Minibinder mutants against phosphatidylethanolamine-binding protein

Target, a phosphatidylethanolamine-binding protein from Pseudomonadota: MPSIIPRITGIAIMAIASTVASAATFHLSSPQTPGGHFLPAQTLSASYGFGCHGGNLSPEFQWSHPPAGTKSFALNIFDKDAPTGMGWIQWQVVNIPGNQLTLPTGFSHQPQNTANGILETRTDYGVAGYAGPCPPSGQLHHYVVTLTALKVAQLPGISAASTPAMVGYMVNANALGKTQLTITAQR

Starting binder: MDRLSDEEREEVEERLEAMRRLTRVFQSAPSGDPSDPEFREEFREAFARARGLAFELFELLGGDPDPGSEADLERLGRAMARAYHALSS

All structures and effects described here are computed, not measured, and may not reflect real binding.

Mutant 1. Given Phe47Tyr/His85Tyr, predicted binding drops sharply relative to the starting binder, which is the first incumbent. The mutant has no reliable placement on the target. In the incumbent, Phe47 lies against target Thr84, Met86 and Trp88, while His85 touches target Phe50 and Cys134 and hydrogen-bonds to Tyr125. A hydroxyl may be unwelcome at the first site, or a longer side chain at the second.

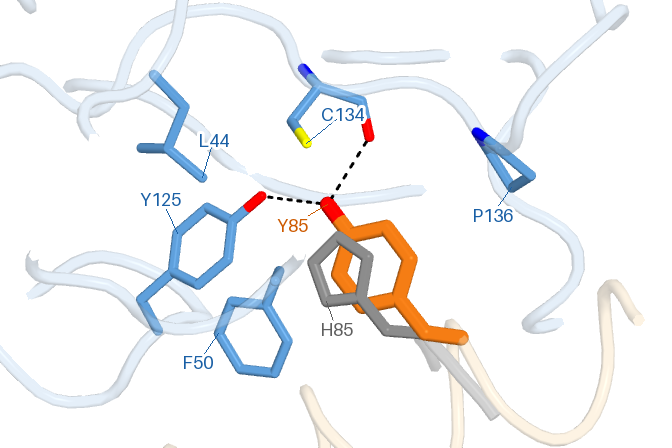
His85Tyr near target Phe50, Tyr125 and Cys134, with the old side chain in gray, the new one in orange and target residues in blue. Here and below, any dashes link polar atoms that lie close in one sampled model; the text counts only contacts that most of the models share.

Mutant 2. Predicted binding after Phe58Ala/Glu74Ala is much weaker, and the docking becomes uncertain. Binder Phe58 normally covers target Ser162 and Met166, and Glu74 rests on target Val127. Alanine shortens both side chains, and losing the ring against the nonpolar methionine is plausibly the greater cost.

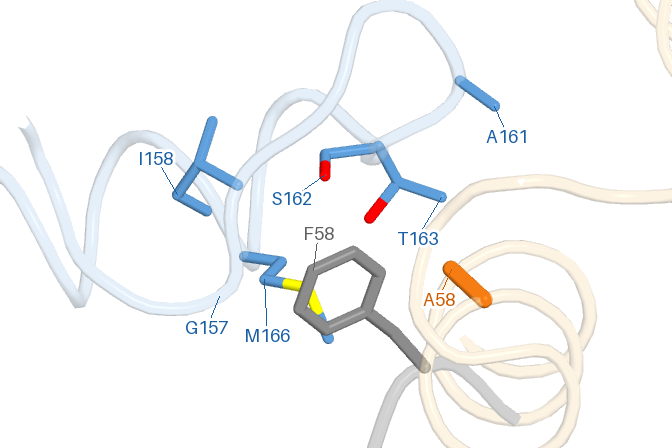
Phe58Ala near target Ala161, Ser162, Thr163 and Met166.

Mutant 3. For the Phe58Asp/Met80Arg variant, the modelled strength of binding shrinks greatly, with no dependable pose. The mutations put charges where the binder had nonpolar contacts, at Phe58 with target Met166 and at Met80 with target Trp88. Burying a charge without a partner is costly, which could apply at either site.

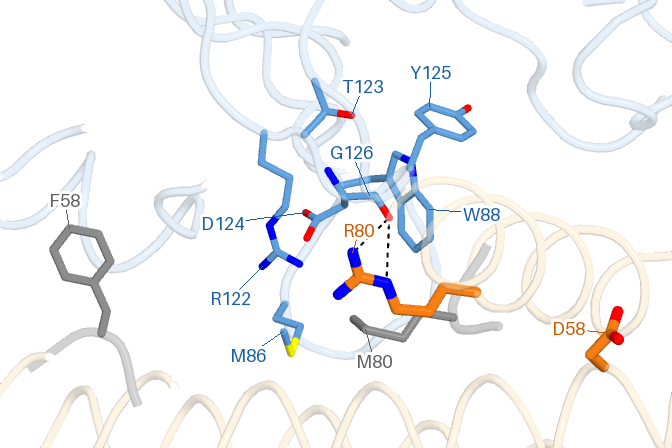
Met80Arg and Phe58Asp, with target residues including Met86, Trp88 and Asp124.

Mutant 4. Within the binder, the Glu74Thr/Ser88Gly change increases predicted affinity for the target. Glu74 merely leans on target Val127, whereas Thr74 hydrogen-bonds to target Arg122 and the backbone of Gly126. At position 88, the binder trades serine's contact with target Pro136 for a hydrogen bond from its own backbone to target Gln139. The new polar pairings probably explain the gain, though their shares are unknown. Both mutations are kept, and this mutant becomes the incumbent.

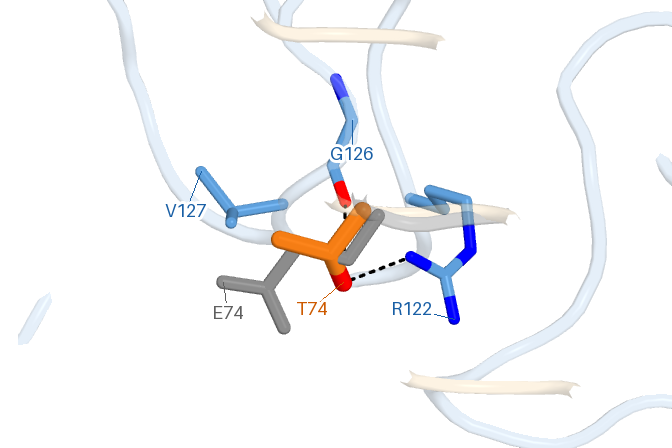
Glu74Thr beside target Arg122, Gly126 and Val127.

Mutant 5. For the Ala48Gln/His85Phe variant, expected affinity falls far below the incumbent's. Binder Gln48 makes fuller contact with target Met86 than alanine does. Phe85 still touches target Phe50 and Cys134, but its ring cannot make histidine's hydrogen bond to target Tyr125. That loss is a likely cause, and mutant 1 also fits a need for histidine here, although neither tests the position alone.

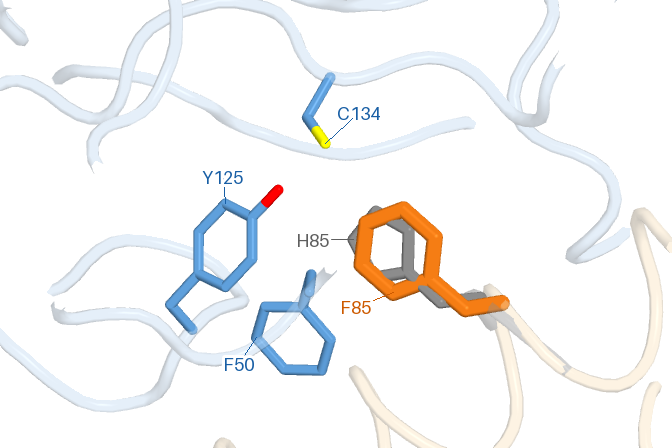
His85Phe among target Phe50, Tyr125 and Cys134.

Mutant 6. The predicted annotation for Glu70Tyr/Ala81Gly is strongly affinity-reducing. The model cannot settle on a bound arrangement. In the incumbent, Ala81 nestles against the target's aromatic Phe50, Trp88 and Tyr125, and Glu70 touches target Ala161. Glycine removes the methyl group and tends to destabilize a helix, while the bulk of Tyr70 may add a separate problem.

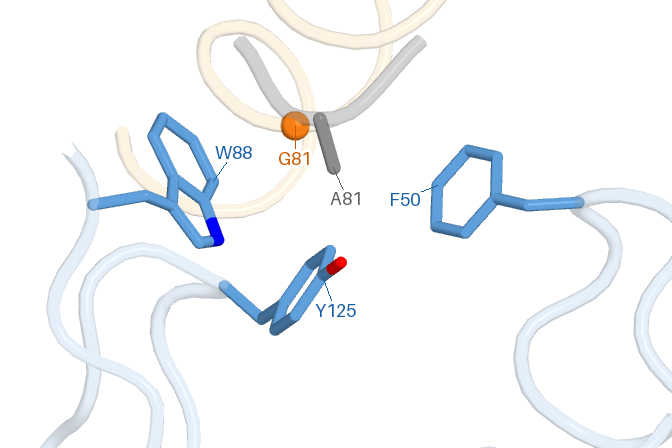
Ala81Gly facing target Phe50, Trp88 and Tyr125.

Mutant 7. Given Phe47Tyr/Phe58Leu, computed binding drops steeply, and no trustworthy complex emerges. Binder Leu58 is still nonpolar, but offers target Met166 less surface than phenylalanine. Tyr47 again brings a hydroxyl to the site by target Met86 and Trp88. Its recurrence from mutant 1 casts suspicion on it without clearing the leucine.

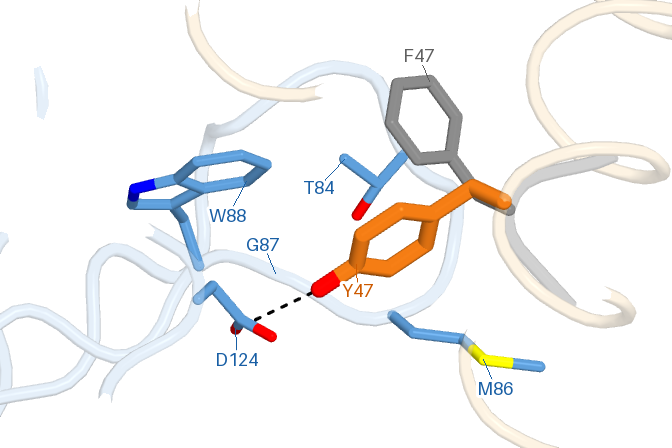
Phe47Tyr beside target Thr84, Met86 and Trp88.

Mutant 8. Modelled binding after Phe55Tyr/Gly77Asn is far weaker. Binder Phe55 sits against target Ala165, Met166 and Tyr169, but Tyr55 only grazes Tyr169. Asn77 presses on target Gly126, in a loop that glycine just skims. Binder Glu70 gains a salt bridge to target Arg122, while Leu73 loses contact with that arginine. The added bulk may shift the binder, at a cost the salt bridge does not repay.

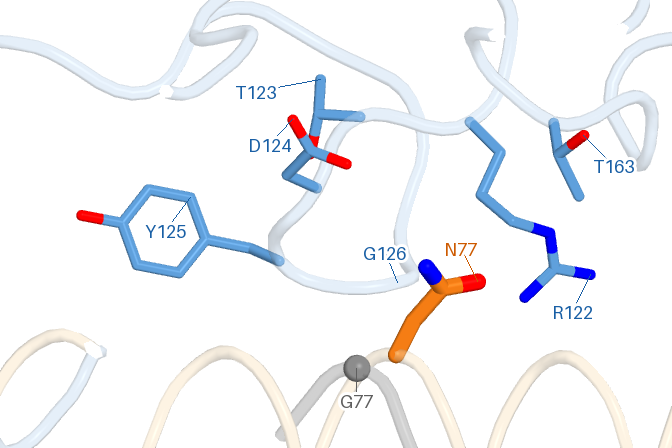
Gly77Asn near target Arg122, Asp124, Tyr125 and Gly126.

Mutant 9. For the Arg44Lys/Thr74Ala variant, the predicted strength of binding shrinks. Binder Lys44 keeps arginine's contact with target Gly85 and also reaches Thr84. Ala74 has no hydroxyl and only brushes target Arg122 and Gly126, so the lost hydrogen bonding is the likelier cause. The complex still forms with Ala74 here, hinting that Phe58Ala does most of the damage in mutant 2.

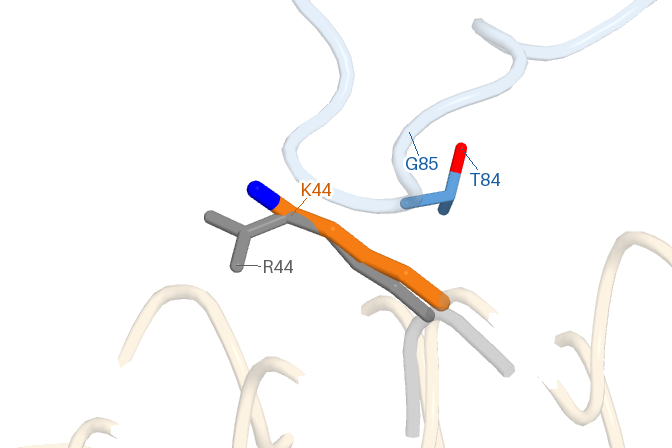
Arg44Lys beside target Thr84 and Gly85.

Mutant 10. Within the binder, the Phe55Ser/Gly63Leu change greatly decreases expected affinity. No convincing pose remains. Serine is too small and polar to replace the binder's ring against target Ala165, Met166 and Tyr169. Binder Gly63 lies in a loop and hydrogen-bonds through its backbone to target Ser159, in a geometry that leucine may not allow.

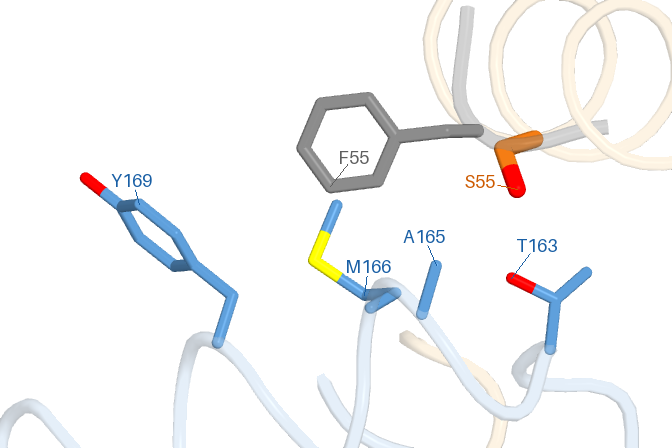
Phe55Ser laid onto the incumbent's pose, near target Ala165, Met166 and Tyr169.

Mutant 11. For the Arg78Thr/Arg82His variant, predicted affinity relative to the incumbent stays roughly level. Binder Arg78 only brushes target Tyr125 and Val127, and threonine keeps the faint Tyr125 contact. His82 rests on target Phe50, as arginine does. Neither position seems to depend on a full positive charge. The incumbent is unchanged.

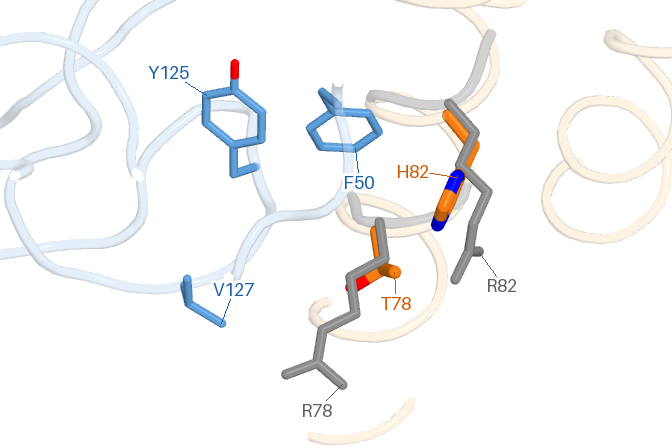
Arg82His and Arg78Thr near target Phe50, Tyr125 and Val127.

Mutant 12. The predicted annotation for Ala54Glu/Pro65Phe is affinity-enhancing. Binder Glu54 keeps alanine's contact with target Thr163 and adds a hydrogen bond to it. In the binder's loop, Pro65 touches target Ala161, whereas Phe65 reaches Met166. Binder Phe58 also gains contact with target Met170, while Arg51 loses its hydrogen bond to the backbone of target Met86. The new polar pairing and fuller cover of the methionines may both contribute. Both mutations are carried into the new incumbent.

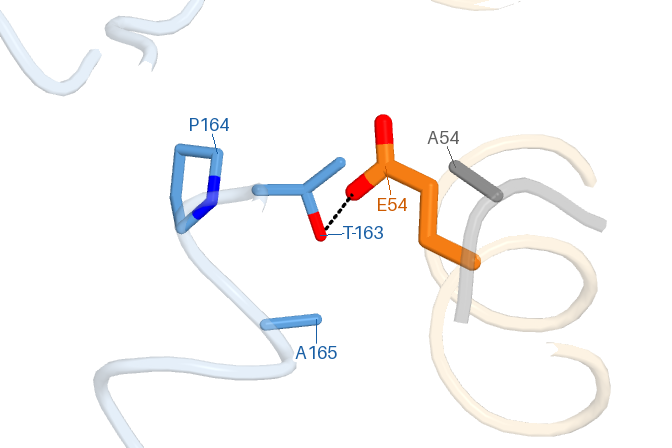
Ala54Glu beside target Thr163, Pro164 and Ala165.

Mutant 13. Given Asp6Pro/Glu59Lys, predicted binding stays about level. Neither binder position has a lasting contact with the target before or after mutation, which probably accounts for the tolerance. Binder Tyr84 loses its hydrogen bond to target Asp79, a change the local contacts do not explain. The mutations are not kept.

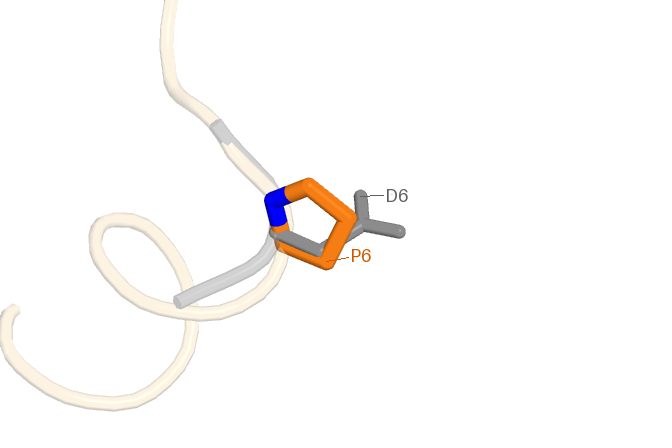
Asp6Pro, with no target residue close enough to be drawn.

Mutant 14. Computed binding after Glu54Tyr/Tyr84Leu is much weaker, and the binder's placement is unresolved. In the incumbent, Tyr84 lies against target Ala82, Pro83, Thr84 and Trp88 and hydrogen-bonds to Asp79. Leucine has neither ring nor hydroxyl, and mutant 13 suggests the ring's packing may matter more. Binder Tyr54 also puts a bulky ring where glutamate pairs with target Thr163.

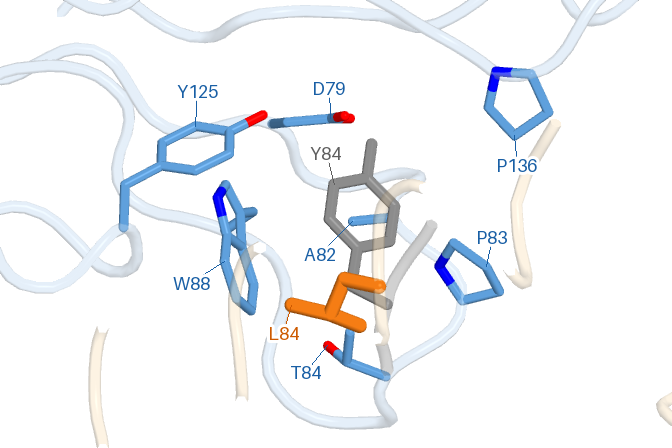
Tyr84Leu laid onto the incumbent's pose, near target Asp79, Ala82, Pro83, Thr84 and Trp88.

Mutant 15. For the Phe47Glu/Leu73Met variant, the expected strength of binding shrinks drastically, leaving no credible pose. Binder Glu47 brings a charge to the largely nonpolar site at target Thr84, Met86 and Trp88. Met73 is a milder replacement for the leucine that touches target Arg122 and Thr163. Glutamate is the likelier cause, consistent with the tyrosine mutants at this position.

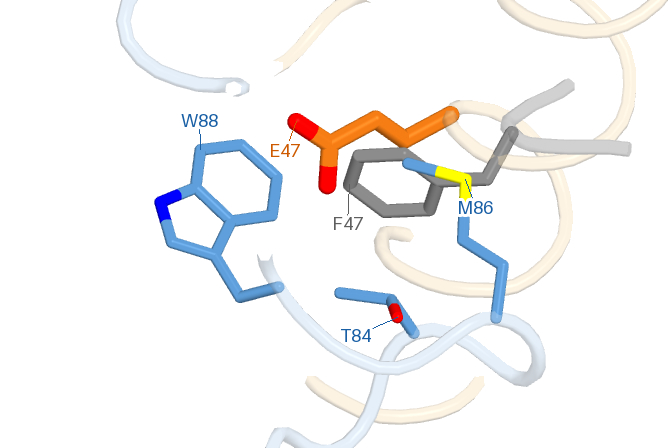
Phe47Glu laid onto the incumbent's pose, beside target Thr84, Met86 and Trp88.

The best design overall is mutant 12, which carries Ala54Glu/Pro65Phe/Glu74Thr/Ser88Gly. Its interface is modelled with confidence, and its predicted binding is far stronger than the starting binder's.

Final binder: MDRLSDEEREEVEERLEAMRRLTRVFQSAPSGDPSDPEFREEFREAFARARGLEFELFELLGGDFDPGSEADLTRLGRAMARAYHALGS

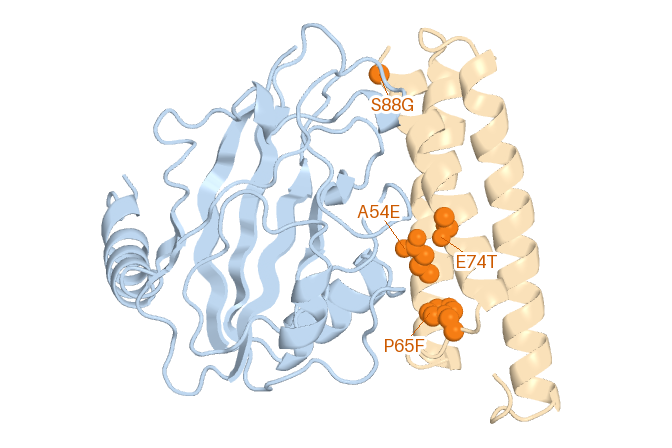
The final complex, with the target in pale blue, the binder in pale orange and side chains that differ from the start as orange spheres.

Since all mutations come in pairs, preferences at single positions are inferences. The predictions favor a binder that covers two nonpolar regions of the target. Around target Phe50, Met86 and Trp88, they favor Phe47, a nonpolar Met80, a small Ala81 and an aromatic Tyr84. On the target helix bearing Met166, Tyr169 and Met170, they favor phenylalanine at binder positions 55, 58 and 65.

The favored polar pairings are binder Glu54 with target Thr163, Thr74 with target Arg122, and His85 with target Tyr125. The final model also has a salt bridge from binder Arg51 to target Asp124, which no mutant tests. Binder positions 6, 59, 78 and 82 appear tolerant of the replacements tried. The predictions argue against charges or added hydroxyls at the nonpolar sites, against trimming the aromatic side chains or Ala81, and against enlarging binder Gly63 or Gly77.